The target was a PAS domain-containing protein from Polyangiaceae.

Target sequence: MSAAEFDGLHFGAIRLDRHGTVKAYNDWEAALARRDKGTVLGKNFFTDVAPCTDVAAFRGRLDRLALSGDKSYVFDFDFEFPWGKRKVRIRFLVESDDERWVFVTDVT

Starting minibinder sequence: GKKFSDEEAKKIVDDLIDVLLIMLIRALDDPIDASEKGVERLERLLEMIKEEFEEIAEDFNDEDKREEFEMAKRSLKRIIKRRSQ

Here is the predicted structure of the unmutated complex.
């Protein structure tokens, strides 16, 4: 993975495996969430990194998408942080059971 | 009149965004795609996608989805330009 180009994207990009383990997490997303990437990689996105996403409207959608065989799904979601909520657009893209992408863009 | 319904146009644009994002993540993962030949292939594929989008642009009025397409396209173009230098 070209880390510099991945981190230079103007949107968030997160790769998860089938268990929700973070396999990739770019600087745009890290800046949005005010997280150190070193503390995120290898952790469970839904239980450890972003608990607000451990709900039917987010985690449940990704799980159903992976089971259905459909490739992508797009929706708006409120990320919840200690400093406030941030409305984002989420695009799920499932390449395989162990390659699940979450793309994050700002919505204003 | 219109060639595509609103629903058809949205689906086509979602498919194009998906393809752009797949091209993007593969270019980031594959050093061979960073080669001169890989860059030329990415440029050709990107041009095909732009032409397809232009065919539906008159029938397409979802500004949020248009911005998603443009953002994915710009990201891929930036990588191509950087690797062409």
């Amino acid at each position: 993975m070209s880390a510099a180009e991945f981190d230079g994207l103007h949107f968030g990009a997160i790769r998860l495996d089938r268990h929700g383990t973070v396999k990739a997490y770019n600087d745009w997303e890290a800046a949005l969430a005010r997280r150190d990437k070193g503390t995120v990689l290898g952790k469970n996105f839904f239980t450890d990194v972003a608990p607000c996403t451990d709900v039917a409207a987010f985690r449940g959608r990704l799980d159903r998408l992976a089971l259905s065989g459909d490739k992508s799904y797009v929706f708006d979601f409120d990320f919840e942080f200690p400093w406030g909520k941030r409305k984002v657009r989420i695009r799920f893209l499932v390449e395989s059971d162990d390659e699940r992408w979450v793309f994050v863009t700002d919505v204003t | 009149g219109k060639k595509f319904s609103d629903e058809e146009a949205k689906k086509i644009v979602d498919d194009l965004i998906d393809v752009l994002l797949i091209m993007l993540i593969r270019a980031l993962d594959d050093p061979i795609d960073a080669s001169e030949k890989g860059v030329e292939r990415l440029e050709r594929l990107l041009e095909m996608i732009k032409e397809e989008f232009e065919e539906i642009a008159e029938d397409f009025n979802d500004e949020d989805k248009r911005e998603e397409f443009e953002m994915a396209k710009r990201s891929l173009k930036r990588i191509i330009k950087r690797r062409s230098q």

All structures and binding effects described here came from computational prediction, not from experiments.

## Mutant 1: positions 4, 68 and 83

The binder was changed from F to Y at position 4, E to F at position 68 and R to K at position 83. By the model, it became far less likely to bind.

No reliable complex emerged, so only the old contacts offered clues. Binder E68, in helix 3, had rested against target R89 and formed a salt bridge with target R91, a pairing that phenylalanine cannot make. Binder R83 had paired with target E5, while F4 sat in a loop without lasting contact. Losing the acid was a plausible cause, though it was not isolated. The starting sequence remained the working design.

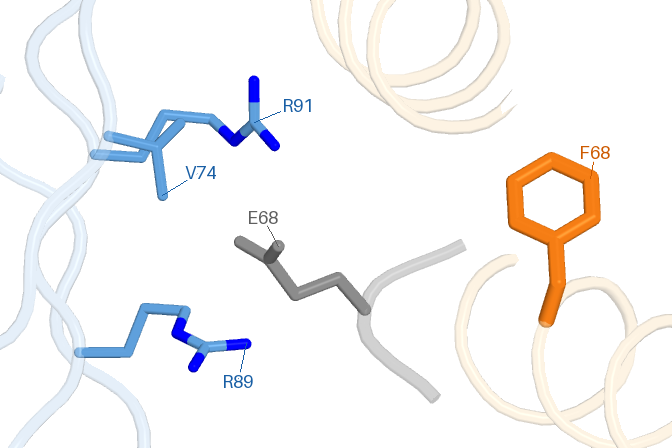
E to F at position 68, overlaid on the earlier pose, with the old side chain in gray, the new one in orange and target V74, R89 and R91 in blue. Here and below, any dashes link polar atoms that lie close in one sampled model; a bond that most other predictions lack is treated as absent in the text.

## Mutant 2: positions 18 and 68

D to A at position 18 and E to R at position 68 produced a large predicted loss.

Binder D18, in helix 1, had hydrogen-bonded to target S72 and shared target R91 with binder E68. This mutant removed both acids and put a positive charge where it would face the target's arginines. Repulsion may explain why the model could not place the binder with confidence. Neither mutation was kept.

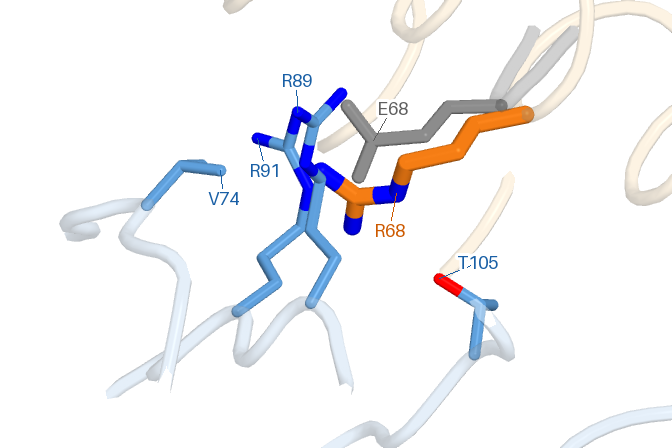
E to R at position 68, overlaid on the earlier pose, near target V74, R89, R91 and T105.

## Mutant 3: positions 22 and 29

With I to R at position 22 and D to F at position 29, the binder was more likely to bind, by the model.

Both sites were in helix 1. Binder I22 had lain against target K71, L93 and E95. Arginine gave up the K71 contact, kept the others and added a salt bridge to E95. Binder D29 had touched target M1 and sat close to the like-charged target E99, whereas phenylalanine settled against target F6 and W101. Matching a base to an acid and a ring to an aromatic patch both made chemical sense, and either could have driven the gain. This became the working design.

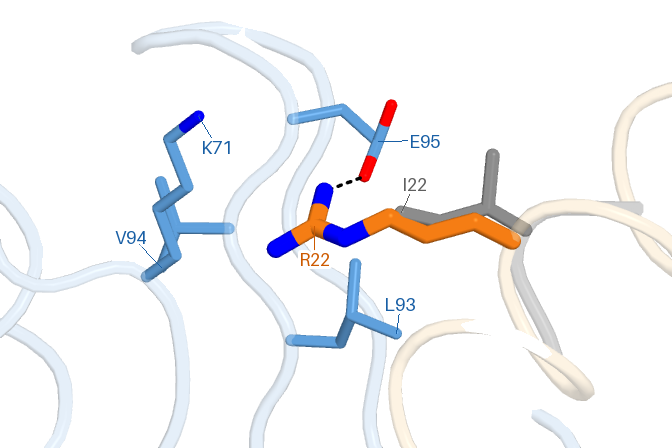
I to R at position 22, beside target K71, L93, V94 and E95.

## Mutant 4: positions 64 and 82

D to M at position 64 and R to L at position 82 left predicted binding about where it was.

In helix 3, binder D64 had formed a salt bridge with target R89, and binder R82 with target E5. Methionine instead leaned on target R89 and V107, and leucine lay against E5. Either those charge pairs contributed little or the new packing compensated for them. The working design was unchanged.

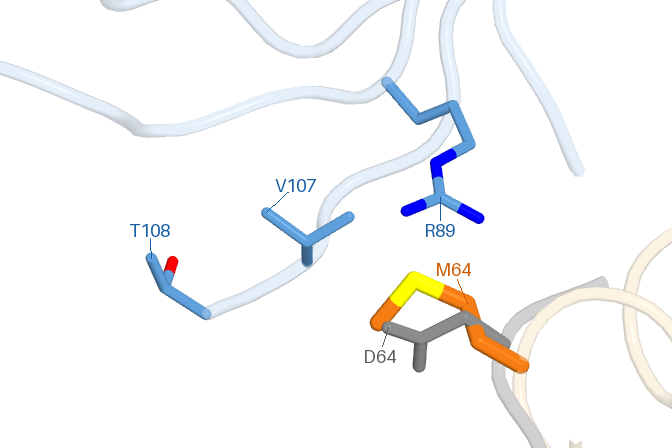
D to M at position 64, with target R89, V107 and T108.

## Mutant 5: positions 24 and 25

A steep predicted loss followed L to D at position 24 and I to E at position 25.

These helix 1 residues had covered a hydrophobic surface, binder L24 meeting target L9 and F11, and binder I25 meeting target W101 and F103. Burying carboxylates there would strip them of water without offering a countercharge, which probably explains why no dependable binding arrangement was found. The mutant was dropped.

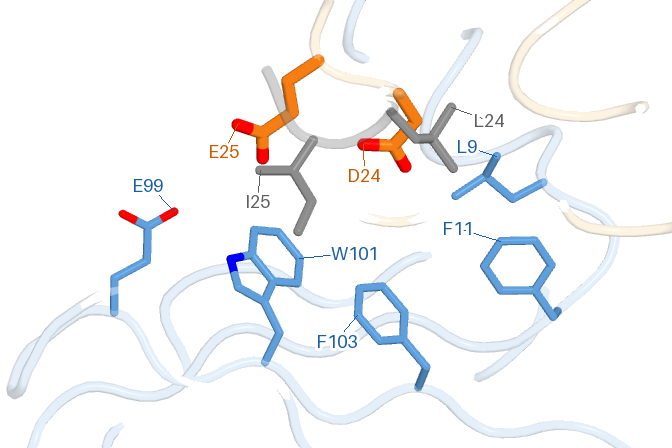
L to D at position 24 and I to E at position 25, overlaid on the earlier pose, with target L9, F11, W101 and F103.

## Mutant 6: positions 14, 28 and 62

This mutant combined D to S at position 14, L to Y at position 28 and D to E at position 62. The model judged it much less likely to bind.

In helix 1, binder S14 made only a hydrogen bond to target R91, where aspartate had made a salt bridge. Binder L28 had fitted against target E5 and F6, with a backbone hydrogen bond to target S2. The larger tyrosine contacted M1, S2 and F6 instead. Loop position 62 lost only a glancing contact with target R89. Weaker charge pairing or a poorer fit at the target's N-terminus could have been responsible, and nothing was carried forward.

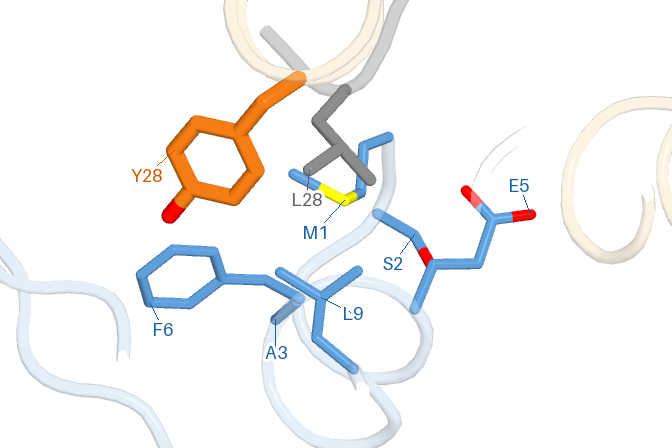
L to Y at position 28, among target M1, S2, E5, F6 and L9.

## Mutant 7: positions 17 and 68

I to G at position 17 together with E to M at position 68 made binding far less likely in the model.

Both binder residues had engaged target R91, I17 by packing and E68 through its charge. Glycine removes that packing and tends to destabilize helices, and methionine matches glutamate roughly in size but is neutral. The model gave no trustworthy complex, and the working design stood.

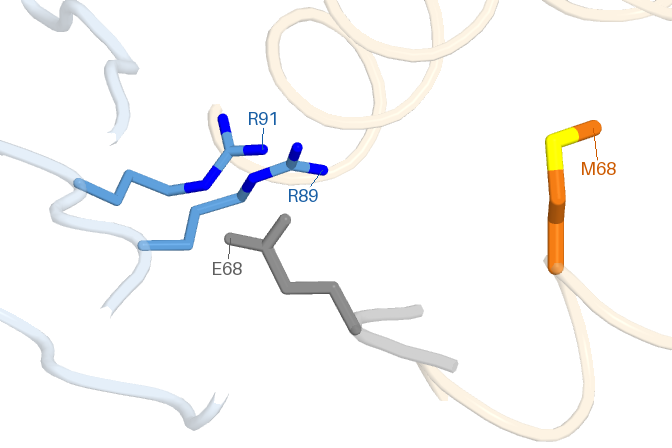
E to M at position 68, overlaid on the earlier pose, facing target R89 and R91.

## Mutant 8: positions 24, 78 and 82

The mutations were L to A at position 24, R to L at position 78 and R to K at position 82. The predicted loss was large.

Binder A24 no longer reached target L9 and F11. Position 78 lost light contacts with target G8 and H10, and binder K82 touched target E5 without a salt bridge. Binder I79 also left E5, while binder S75 moved against target F11. Since mutant 4 had tolerated losing the bridge at position 82, the missing leucine at 24 was the likelier cause. The mutant was set aside.

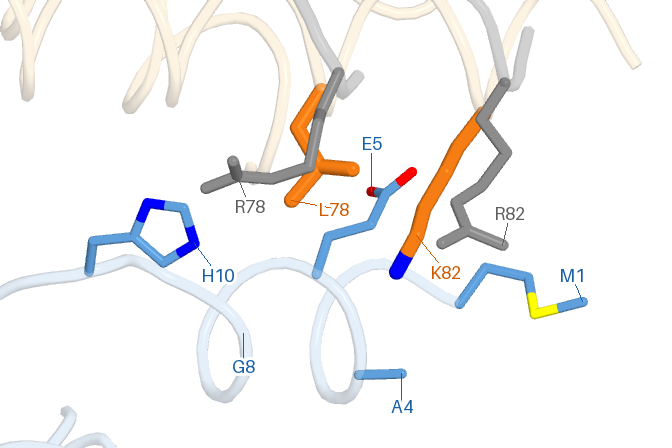
R to K at position 82 and R to L at position 78, near target E5, G8 and H10.

## Mutant 9: positions 14 and 68

After D to N at position 14 and E to F at position 68, the binder was far less likely to bind, by the model.

Both acids had formed salt bridges with target R91, and without them the binder's placement became uncertain. Every replacement of binder E68 so far had coincided with a large predicted loss, which suggested that its charge mattered, although it had never been changed alone. Both acids stayed in the working design.

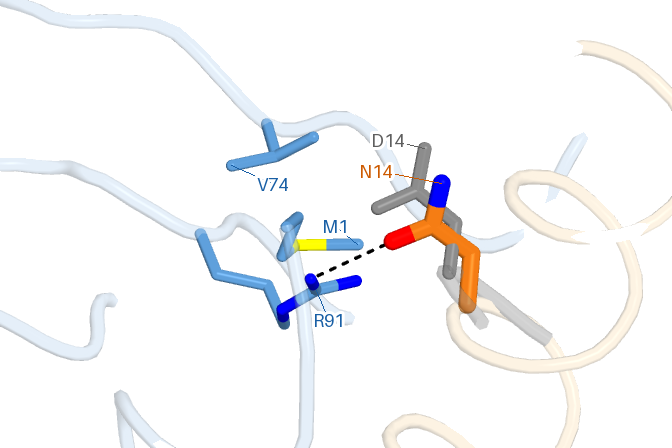
D to N at position 14, with target M1, V74 and R91.

## Mutant 10: positions 5 and 83

S to T at position 5 and R to K at position 83 made no appreciable difference to predicted binding.

Binder position 5, in a loop, stayed clear of the target. Lysine at 83 lost the arginine's salt bridge to target E5, apparently at little cost. That pointed to the other mutations as the cause of mutant 1's loss. Neither change was adopted.

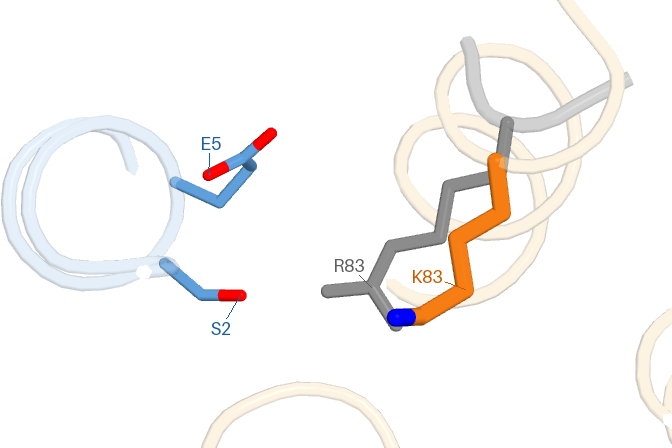
R to K at position 83, near target S2 and E5.

## Mutant 11: positions 18 and 22

The model found binding about equally likely with D to F at position 18 and R to V at position 22.

Binder F18 traded the aspartate's polar bonds for packing along target S72, Y73, V74 and R91. Binder V22 kept target L93 but lost the bridge to target E95, and binder E68 picked up target T105. The new packing may have offset the lost charge pairs, so neither D18 nor R22 looked indispensable. The working design stayed the same.

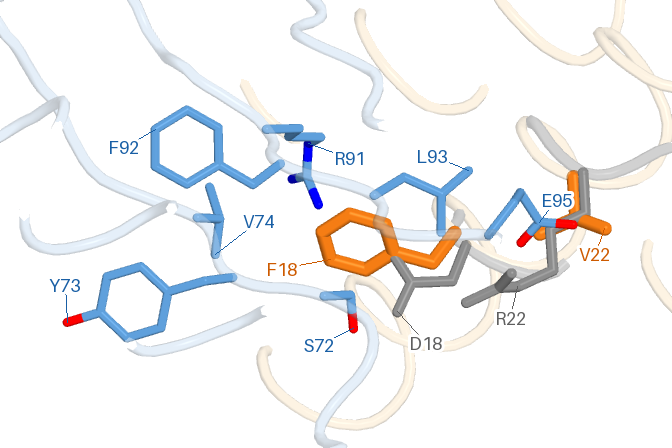
D to F at position 18 and R to V at position 22, along target S72, Y73, V74, R91, L93 and E95.

## Mutant 12: positions 21 and 22

Changing L to V at position 21 and R to M at position 22 brought a heavy predicted loss.

Binder L21 had nestled against target F11 and F103, and binder R22 had paired with target E95. The model could not settle on a complex for the mutant. Because mutant 11 had managed without R22, suspicion fell on V21, which is shorter than leucine and less suited to a helix. The pair was discarded.

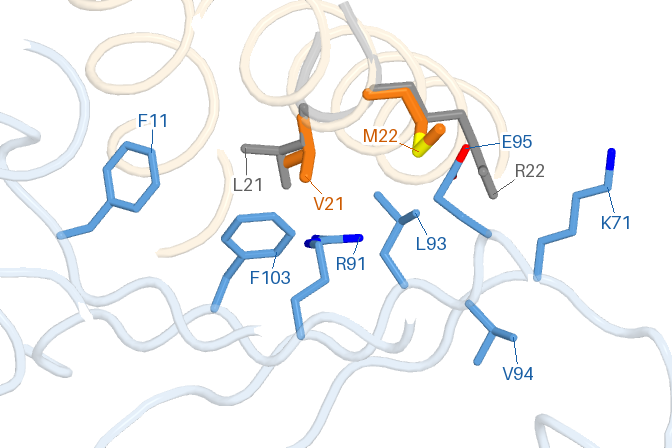
L to V at position 21 and R to M at position 22, overlaid on the earlier pose, with target F11, L93, E95 and F103.

## Mutant 13: positions 64, 72 and 75

Helix 3 received D to N at position 64, A to V at position 72 and S to D at position 75. The result was a predicted gain.

Binder A72 and S75 had only grazed the target loop around F11. Valine now pressed against F11, and aspartate lay along target L9, H10 and F11, hydrogen-bonding to H10, including its backbone. Binder N64 gave up the bridge to target R89. Elsewhere, binder L21 reached target R91 and binder M71 reached target T105, while binder L28 lost its hydrogen bond to target S2. A closer grip on the loop was the likeliest explanation, though no single mutation could be credited. All three entered the working design.

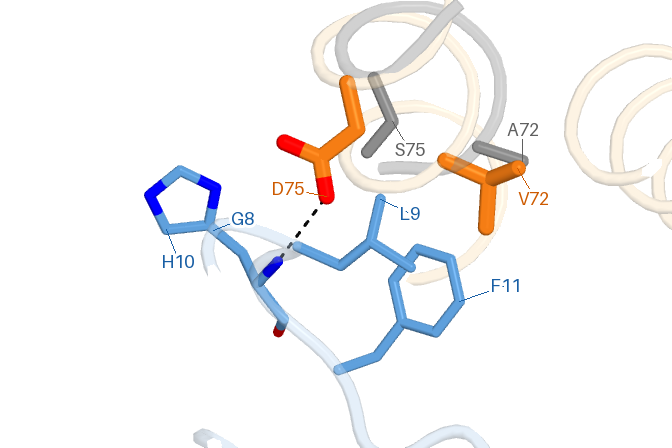
S to D at position 75 and A to V at position 72, against target G8, L9, H10 and F11.

## Mutant 14: positions 46 and 83

Predicted binding held level with L to A at position 46 and R to K at position 83.

Binder position 46, in helix 2, had no stable target contact in either form. Binder K83 again lost the bridge to target E5 and merely brushed target S2. Hydrogen bonds appeared from binder R22 to the target K71 backbone and from the binder L28 backbone to S2, without evident benefit. The working design was retained.

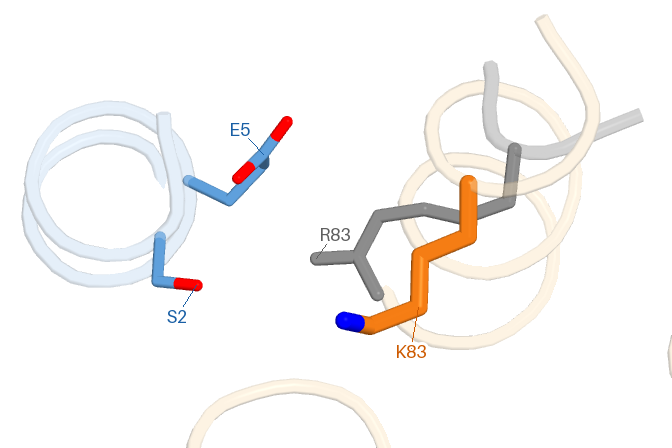
R to K at position 83, shown with target S2 and E5.

## Mutant 15: positions 14 and 65

D to Y at position 14 and K to E at position 65 made the binder less likely to bind, by the model.

The new contacts looked attractive. Binder Y14 gave up the bridge to target R91 but lay along target S72, Y73 and V74 and hydrogen-bonded to that strand. Binder E65 formed a salt bridge with R91, where lysine had sat unfavorably near target R89 and R91. Binder L24 lost target F11, among other small shifts. The contacts did not clearly explain the loss, though every mutant lacking D14 had fared worse. The mutations were not kept.

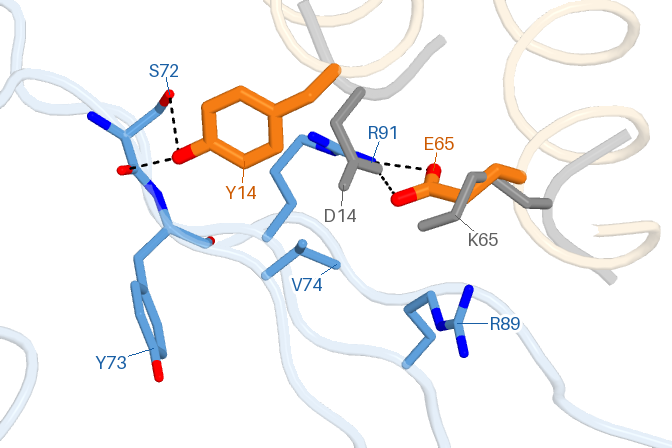
D to Y at position 14 and K to E at position 65, with target S72, Y73, V74, R89 and R91.

## Mutant 16: positions 29 and 79

The model predicted a large loss for F to A at position 29 with I to Q at position 79.

Binder A29 abandoned target F6 and W101 and only skimmed target M1. Binder Q79 kept the isoleucine's contact with target E5 and added a hydrogen bond, while binder R83 lost its bridge to E5. Since that bridge had seemed dispensable, uncovering the aromatic patch was the more probable cause, consistent with mutant 3. The working design kept F29 and I79.

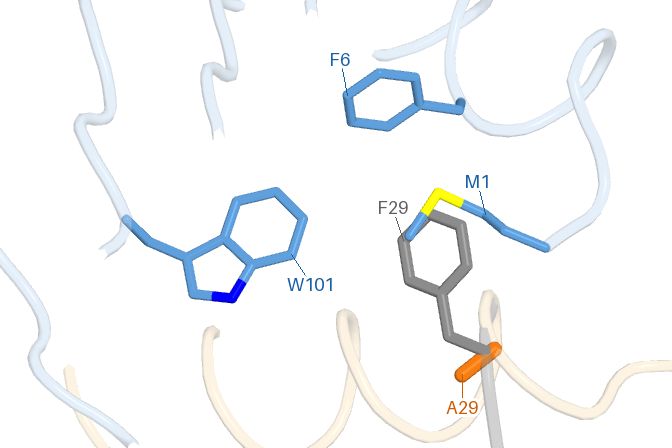
F to A at position 29, near target M1, F6 and W101.

## Mutant 17: positions 18 and 33

A predicted gain came from D to T at position 18 and D to S at position 33.

Binder T18 lost the hydrogen bond to target S72 and the bridge to target R91, touching S72 and target L93 only lightly. Loop position 33 made no lasting contact before or after. The contacts therefore did not account for the gain, but they agreed with mutant 11 that position 18 needed no acid. This became the working design.

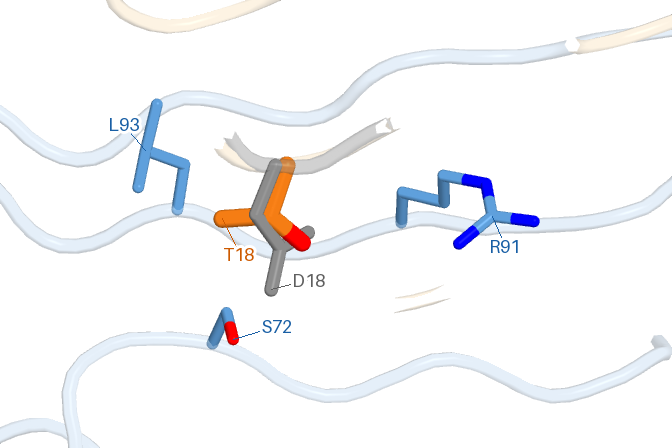
D to T at position 18, with target S72, R91 and L93.

## Mutant 18: positions 32, 39 and 58

I to A at position 32, V to I at position 39 and E to P at position 58 were neutral for predicted binding.

Binder positions 32 and 58 lay in loops and position 39 in helix 2. None engaged the target before or after, which fitted the lack of effect. They were not carried forward.

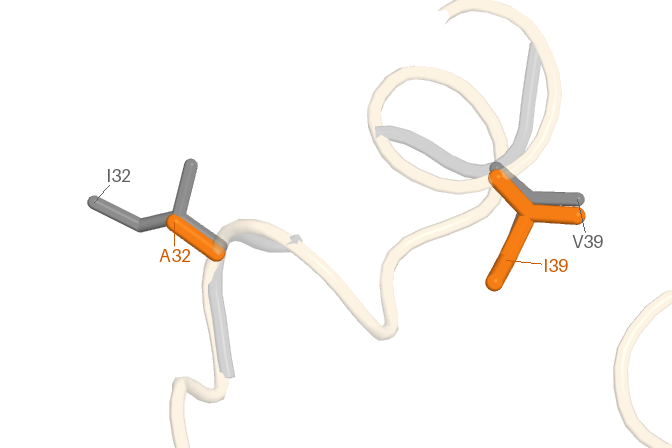
I to A at position 32 and V to I at position 39, with no target residue near enough to draw.

## The resulting design

Mutant 17 was the best overall, combining its own mutations with those of mutants 3 and 13. By the model, it was far more likely to bind than the starting design, and its interface was predicted with confidence.

Final sequence: GKKFSDEEAKKIVDDLITVLLRMLIRALFDPISASEKGVERLERLLEMIKEEFEEIAEDFNDENKREEFEMVKRDLKRIIKRRSQ

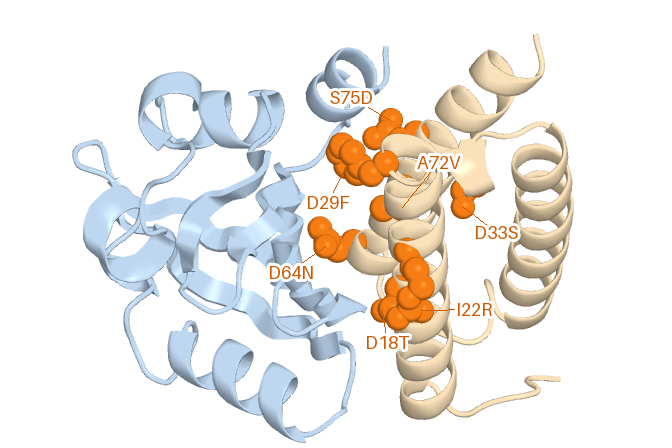
The final complex, with the target in pale blue, the binder in pale orange and side chains that differ from the start as orange spheres.

## What this target wants from a binder

Mutations always came in groups, so preferences at single positions remained inferences. The predictions favored a substantial hydrophobic face on helix 1: binder L21, L24, I25, L28 and F29 covering target F6, L9, F11, W101 and F103. Shrinking these side chains, charging them or swapping L28 for tyrosine accompanied large predicted losses.

Around target R89 and R91, the model favored keeping acids at binder positions 14 and 68, with I17 packed against R91. More negative charge was not automatically better, since positions 18 and 64 did well with neutral polar residues and an acid at 65 did not make up for replacing D14.

At the target's L9 to F11 loop, the predictions favored a small branched hydrophobe at binder position 72 and an aspartate at 75 that could hydrogen-bond to H10. Arginine at binder position 22 suited target E95 but appeared replaceable, as did the salt bridges from binder positions 82 and 83 to target E5. The main things to avoid, by the model, were gaps or charges in the hydrophobic face and removal of the acids at binder positions 14 and 68.